# Fitting a minibinder to a phenylacetate degradation protein

A lone phenylalanine sits among the strands of this site, near a loop bearing an arginine. The target is a phenylacetate degradation protein from Aneurinibacillus, and the binder is a 90-residue helical minibinder. All structures and effects on binding here are computed, not measured.

Target: MLSETETHRRYREQITRYVSRDPYARHLGIRLVELGEGTAVAEVDVREEMLNAHGTTHGAVIFALADFAFAAACNSYGRPCVALSMNVQYMAPSGKGARLRAVATEKKKTARAGFYQIEVEHDGESIALLDAVAYRKSGFFLEEIGQNAANEE

Starting binder: GSEEEREARRLLEEVKELLQEARAEFERAKRNGLSNPEWIKMHLDVAEDLLDMMESALAKGDGDDAEDIIELAERIIEQLRSIIRILRRN

Structure prediction before any mutation:
Amino acid sequence: MLSETETHRRYREQITRYVSRDPYARHLGIRLVELGEGTAVAEVDVREEMLNAHGTTHGAVIFALADFAFAAACNSYGRPCVALSMNVQYMAPSGKGARLRAVATEKKKTARAGFYQIEVEHDGESIALLDAVAYRKSGFFLEEIGQNAANEE
Amino acid sequence: GSEEEREARRLLEEVKELLQEARAEFERAKRNGLSNPEWIKMHLDVAEDLLDMMESALAKGDGDDAEDIIELAERIIEQLRSIIRILRRN
């Protein structure tokens, strides 16, 4: 039976490809910069159509970036995770042409639960802070992980 | 322990009480035709797992998790109160 650390290490590339297929993230131009054990970094460049009526970055774009980073981080062990709650505190504005960076970090993990913090930054300053709770489902979203775990028994 | 550890223990007792209440309301609401019982169940199961983990951490008495436990417990309390409110509408 592979540990979660060993599963991540052995299948990091395949997990990265799987989570990067997120069609909504791709539509928005969100890219995965880094994937670690319970951690992820994602980025997006703010375009004009991403602005609110006041001309600043729409809070929904900031939330979508953070959500993608969170999803990548909680799925980083190959287990499917479902977001149950997310809380956002918006701290500062940004605008067209900004490169936003979201860093998701696992704070706690159990058999069925994950608790994550996500910080969204622009130019090294925090513009939003989020926390998130995930339900961790049994099994693996990549068939080869399940097959190899069984074979190594 | 420390002041943070005492606060964490108080919050975990509240989580426990709210979780018991939420499970009772969940069973009543299911009998009354609750929509999407699977999603409510996931919330309750996660709250239970996190409560058990936090209780174990405090029982070890090292205390270096107390502030994180306070933060997580407060989040769970908010979620459970909201769940109870929604369940009581049914």

Each candidate adds mutations to the incumbent, the best design so far. Below, residues numbered 82 or higher are the target's, and the rest are the binder's.

## M53L/E67R/R75M

Met53 on binder helix 2 touches target Lys108 and Thr110. On helix 3, Glu67 has no steady partner, while Arg75 touches Asn87 and pairs with Asp131. How do these mutations change binding?

Prediction: They erode it, so the incumbent stays. Leu53 keeps both contacts, Arg67 finds none, and Met75 spreads over Ser85, Phe115 and Asp131 through Val133. The lost salt bridge may matter, as may Asp49's lost hydrogen bond to the Arg112 backbone.

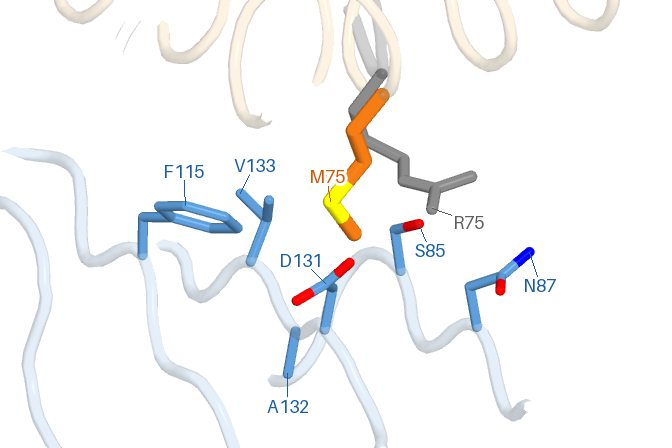
R75M near Ser85, Phe115 and Asp131, with the old side chain gray, the new orange and target residues blue. The close-ups each come from a single predicted structure, whose polar contacts are dashed; the discussion ignores those that don't recur across predictions.

## M42I/R75K

Met42 on helix 2 rests on Leu84 and Tyr135, and Arg75 pairs with Asp131. Is binding increased, decreased or unchanged?

Prediction: Decreased. No reliable pose emerges. Although these swaps preserve hydrophobicity and charge, altered shape or reach could spoil the fit.

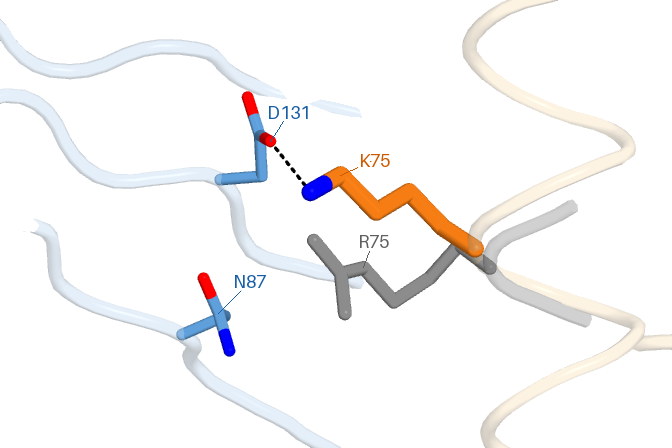
R75K beside target Asn87 and Asp131.

## M42A/V46N/E71Y

Met42 and Val46 on helix 2 share Leu84 and Tyr135, and Val46 also touches Ala113. Glu71 on helix 3 lies near the like-charged Asp131. Tighter or looser?

Prediction: Far looser. The binder cannot be placed with confidence. Shrinking one hydrophobic side chain while making its neighbor polar plausibly leaves this greasy patch poorly covered.

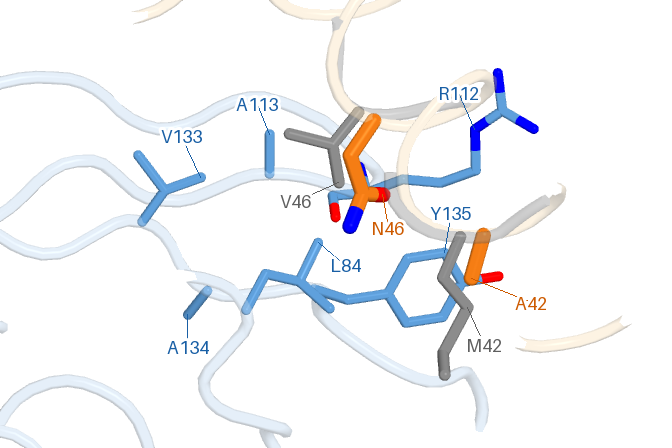
V46N and M42A laid onto the earlier design's pose, near target Leu84, Ala113 and Tyr135.

## E71R/R75M

Glu71 faces Asp131 with a like charge, while Arg75 pairs with that acid and touches Asn87. Do these mutations affect binding at all?

Prediction: Yes, they strengthen it, and both carry forward. Arg71 takes over the salt bridge, and Met75 lies across Ser85, Met86 and Asp131 through Val133. R75M also appears in an earlier losing candidate, so it may pay only when another residue answers Asp131's charge.

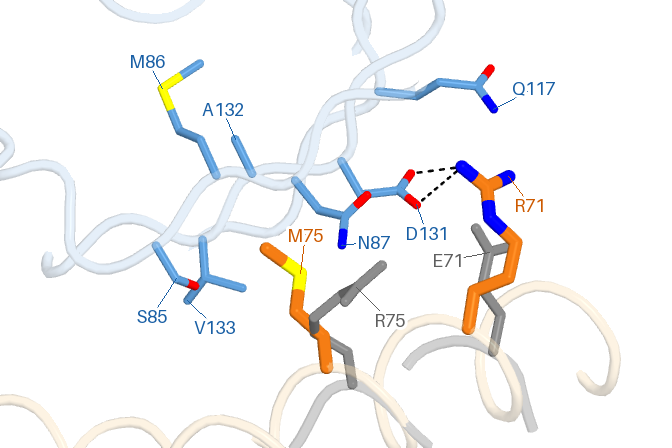
R75M and E71R with target Ser85, Met86, Asp131 and Val133.

## D45N/R71N/L72I

Asp45 on helix 2 pairs with Arg112, Arg71 pairs with Asp131, and neighboring Leu72 touches Phe115. True or false: candidate and incumbent bind about equally?

Prediction: False; the candidate binds worse. Asn45 still touches Arg112 and Ile72 meets Lys108 and Phe115, but Asn71 has no steady partner. Losing both salt bridges together is a likely cost.

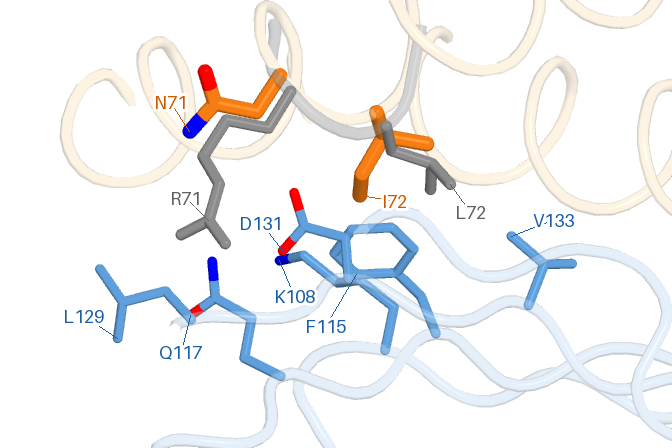
L72I and R71N near target Lys108, Phe115 and Asp131.

## L50M/L72D

Leu50 on helix 2 touches Ala113, and Leu72 rests on Phe115. What happens to binding?

Prediction: It weakens. The binder shifts, with Met50 reaching Phe115 and Asp72 pairing with Lys108. Asp65 loses its own bridge to that lysine, and Met75 leaves Ser85 and Asp131, so the new pairing seems to come at the expense of existing contacts.

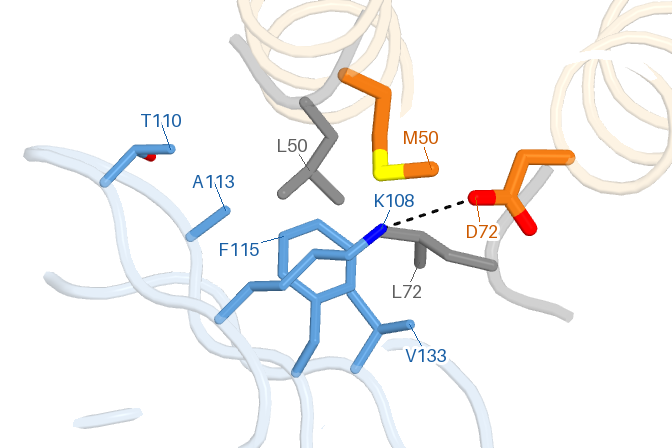
L50M and L72D with target Lys108, Ala113 and Phe115.

## D45A/D68L/L72Y

Asp45 pairs with Arg112, Asp68 on helix 3 grazes Lys107, Lys108 and Phe115, and Leu72 touches Phe115. Does binding rise, fall or hold?

Prediction: It rises, giving a new incumbent. Ala45 touches Arg112 and Tyr135, while Glu48 picks up the bridge to Arg112. Leu68 lies against both lysines, whose long carbon stems can suit a hydrophobic partner. Tyr72 contacts Lys107 and Phe115 and hydrogen-bonds to the Tyr116 backbone. Broader packing probably helps, though no single mutation can be credited.

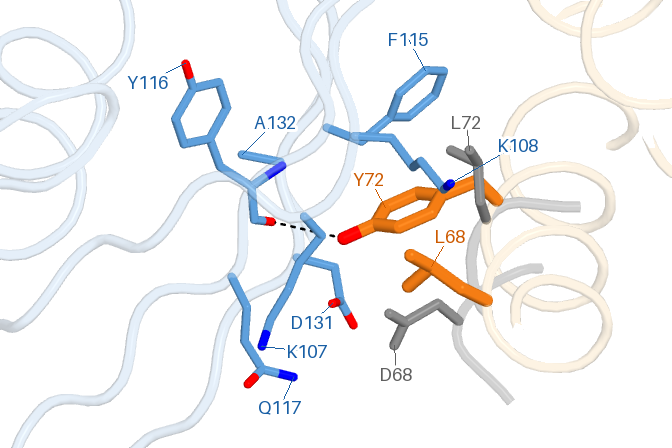
L72Y and D68L near target Lys107, Lys108, Phe115 and Tyr116.

## L68F/R71V

Leu68 lies against Lys107 and Lys108, and Arg71 pairs with Asp131. Does the grip tighten or loosen?

Prediction: It loosens greatly. There is no dependable pose to inspect, but valine cannot form the salt bridge, and phenylalanine's bulk may add to the cost.

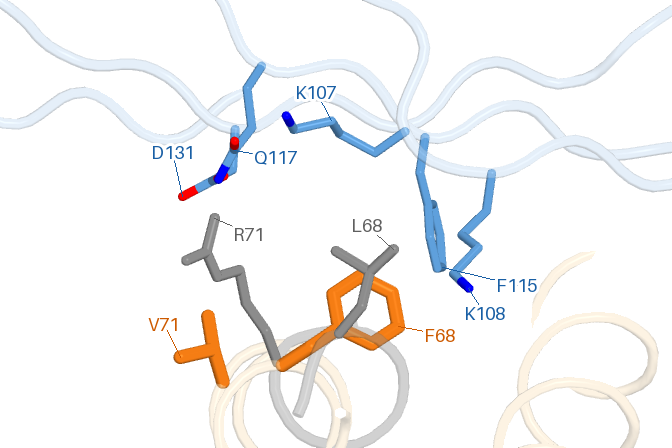
L68F and R71V with target Lys107, Lys108 and Asp131.

## D49Y/M53T

Asp49 on helix 2 hydrogen-bonds to Thr110 and the Arg112 backbone and pairs with that arginine's charge. Met53 touches Lys108. Is there any effect on binding?

Prediction: Yes, a severe weakening, with the binder's placement uncertain. Tyrosine probably cannot reproduce the compact acid's hold on the loop, although M53T may contribute.

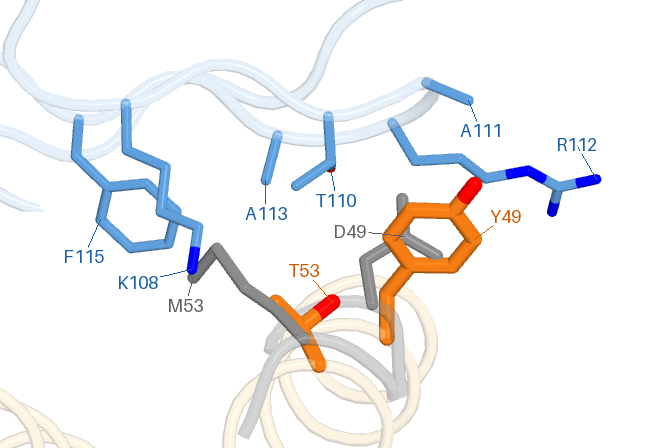
D49Y and M53T near target Lys108, Thr110 and Arg112.

## E48Q/L68G

Glu48 on helix 2 pairs with Arg112, and Leu68 covers Lys107 and Lys108. Is it true that binding stays about the same?

Prediction: No; it is far worse. Gln48 only brushes Arg112, Gly68 makes no steady contact, and Gln79 loses its packing against Ser85. Beyond these losses, glycine may destabilize the helix.

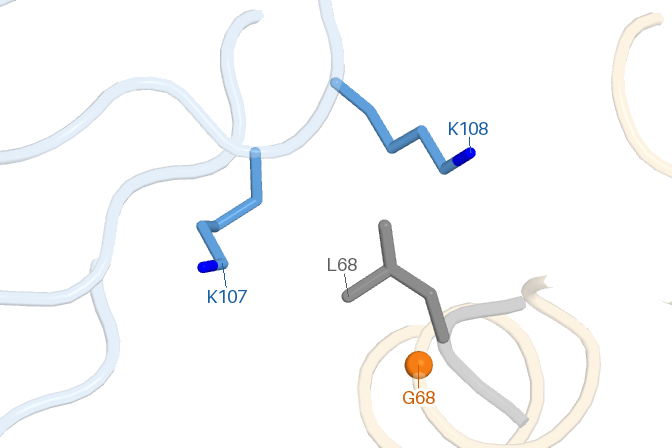
L68G beside target Lys107 and Lys108.

## D65E/M75Q

Asp65 on helix 3 rests against Lys108 in a salt bridge, and Met75 now touches Asp131 and Val133. How does binding respond?

Prediction: It erodes. Glu65 keeps the bridge without the packing, and Gln75 retains Val133 but trades Asp131 for a hydrogen bond to Ser85. That bond apparently does not repay the lost packing.

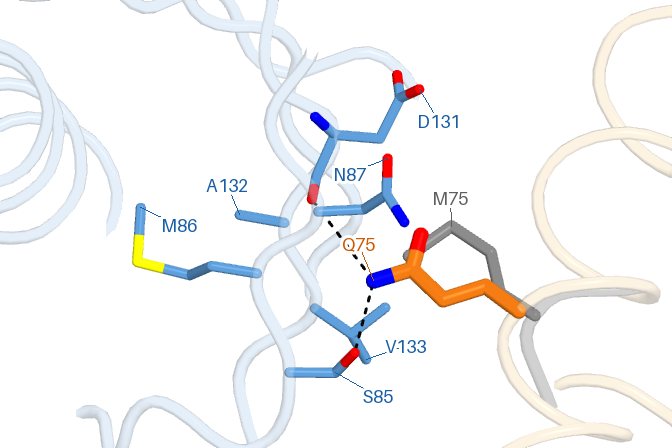
M75Q near target Ser85, Asp131 and Val133.

## H43S/Q79K

His43 on helix 2 touches Leu84, and Gln79 on helix 3 hydrogen-bonds to Ser85. Is binding increased, decreased or unchanged?

Prediction: Increased, and both mutations are kept. Ser43 scarcely reaches Leu84, while Lys79 hydrogen-bonds to its backbone. Tyr72 gains a hydrogen bond to Asp131, Val46 reaches Phe115, and Met75 regains Met86, suggesting that the helices settle more snugly.

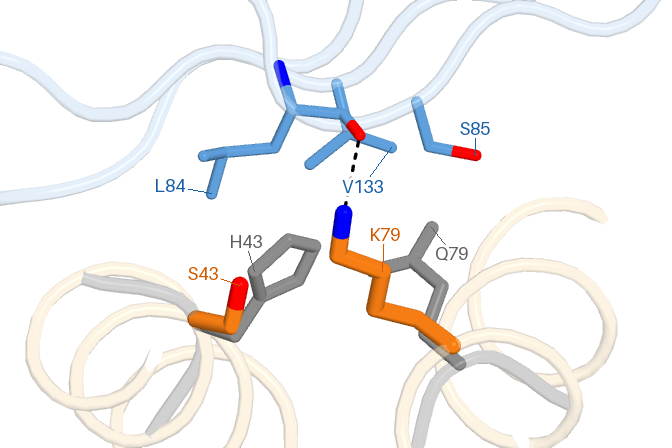
Q79K and H43S with target Leu84, Ser85 and Val133.

## L68F/Y72K

Leu68 touches Lys107 and Lys108. Tyr72 contacts Lys107 and Phe115 and hydrogen-bonds to Asp131 and the Tyr116 backbone. Tighter or looser?

Prediction: Much looser. Phe68 keeps both lysines and adds Phe115, while Lys72 touches Phe115 and pairs with Asp131. These contacts may not replace tyrosine's ring and hydrogen bonds, though L68F, now in two large losses, is also suspect.

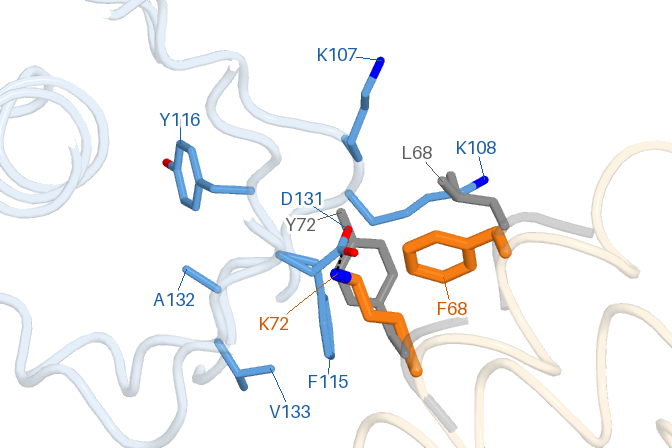
Y72K and L68F near target Lys107, Phe115, Tyr116 and Asp131.

## A45L/R71M

Ala45 sits against Arg112 and Tyr135, and Arg71 pairs with Asp131. Do these mutations make any difference?

Prediction: Yes, they weaken binding sharply. No trustworthy pose results. Leucine might crowd its neighbors, and methionine cannot supply the charge that complements Asp131.

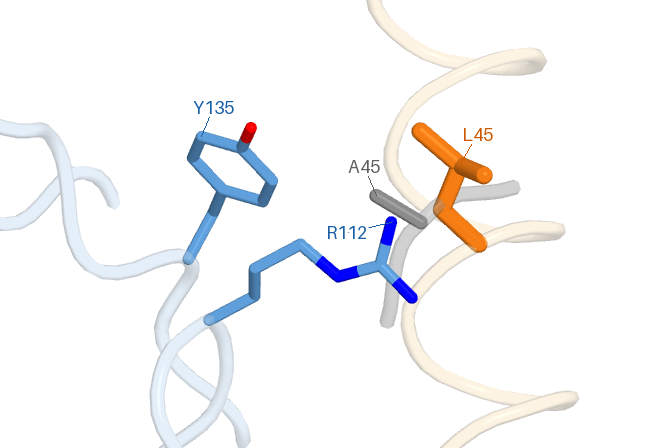
A45L beside target Arg112 and Tyr135.

## W39Y/M53L

Trp39 on helix 2 covers Val82 and Leu84, and Met53 touches Lys108 and Phe115. True or false: the candidate roughly matches the incumbent?

Prediction: False; it binds better and becomes the incumbent. Tyr39 keeps both partners, Leu53 touches Thr110 and Phe115, and Met42 regains Leu84. A subtly better fit is plausible, but the contacts do not reveal which mutation helps.

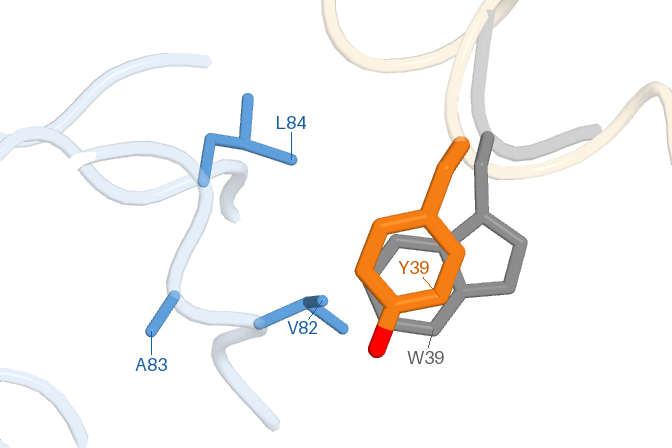
W39Y with target Val82, Ala83 and Leu84.

## G1S/V46A/I69M

Val46 touches Leu84, Ala113, Phe115 and Tyr135. Gly1 at the binder's tip and Ile69 on helix 3 lack steady target contacts. What do the mutations do to binding?

Prediction: They leave it about as is, and the incumbent stays. Ser1 and Met69 find no partners, Ala46 only skims the surface, and some packing elsewhere is lost. The contacts do not explain why this costs so little.

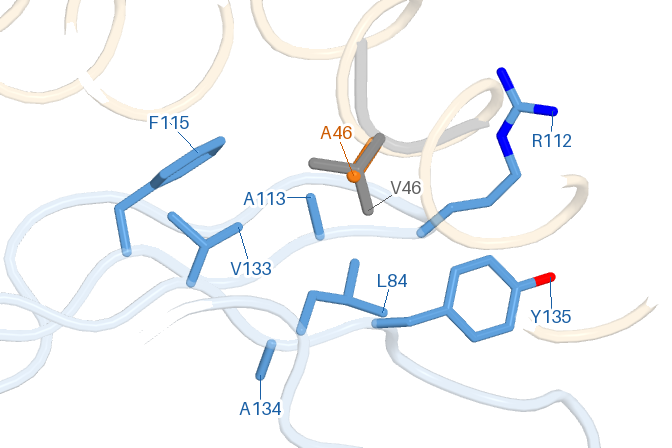
V46A near target Leu84, Ala113, Phe115 and Tyr135.

## D52S/I69M

Neither Asp52 on helix 2 nor Ile69 steadily touches the target. Is binding stronger, weaker or unchanged?

Prediction: Essentially unchanged, so neither mutation is kept. Ser52 remains unengaged, and Met69 reaches Lys108, apparently adding little.

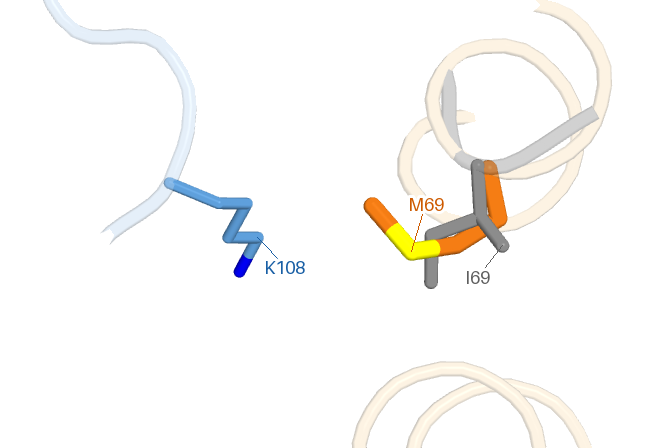
I69M beside target Lys108.

## L34M/L58I

Leu34 in a binder loop and Leu58 on helix 2 make no lasting target contact. Does mutating them affect binding?

Prediction: Not really, and the incumbent stands. Neither replacement engages the target, which probably explains the tie.

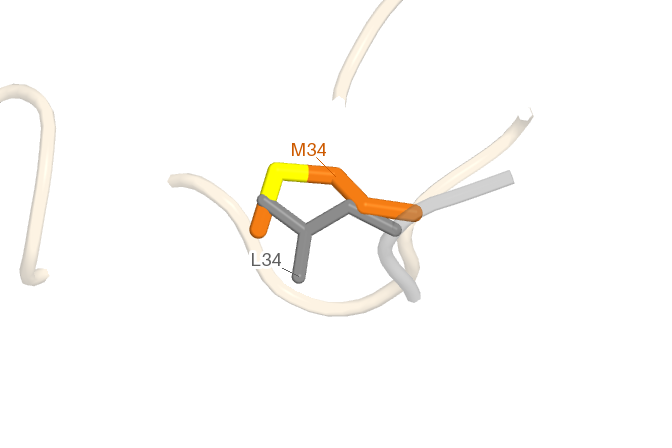
L34M, with no target residue close enough to draw.

## The resulting design

The best design carries W39Y/H43S/D45A/M53L/D68L/E71R/L72Y/R75M/Q79K. Its interface is modelled with confidence, and it is predicted to bind far better than the start.

Final binder: GSEEEREARRLLEEVKELLQEARAEFERAKRNGLSNPEYIKMSLAVAEDLLDLMESALAKGDGDDAELIIRYAEMIIEKLRSIIRILRRN

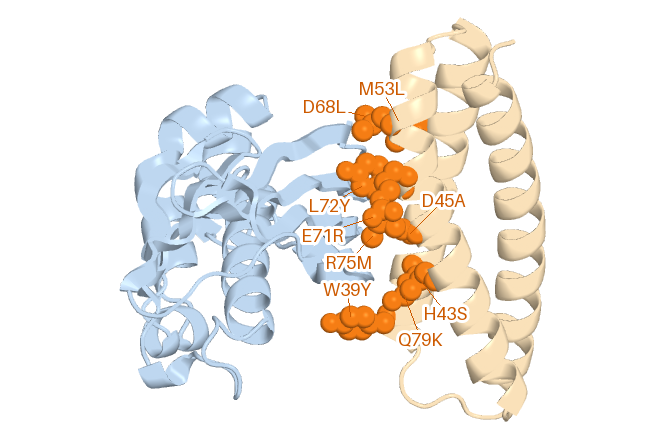
The final complex, with the target pale blue, the binder pale orange and side chains differing from the start as orange spheres.

## What this target wants

On binder helix 2, the predictions favor aromatic Tyr39 and hydrophobic Met42 over target Val82 and Leu84, small nonpolar residues at 45 and 46, and leucines at 50 and 53 against Phe115. The acids Glu48 and Asp49 hold the Arg112 loop.

On helix 3, they favor acidic Asp65 opposite Lys108, aliphatic Leu68 along the lysine pair, and positive Arg71 opposite Asp131. Tyr72 combines ring packing on Phe115 with hydrogen bonds, hydrophobic Met75 spans the strands, and Lys79, introduced with the small Ser43, bonds to the Leu84 backbone.

Because mutations come in groups, individual preferences remain inferences. Still, the predictions argue against removing the charge at 49 or 71, placing glycine or phenylalanine at 68, putting a charge at 72, or stripping hydrophobic cover from 42 and 46 together.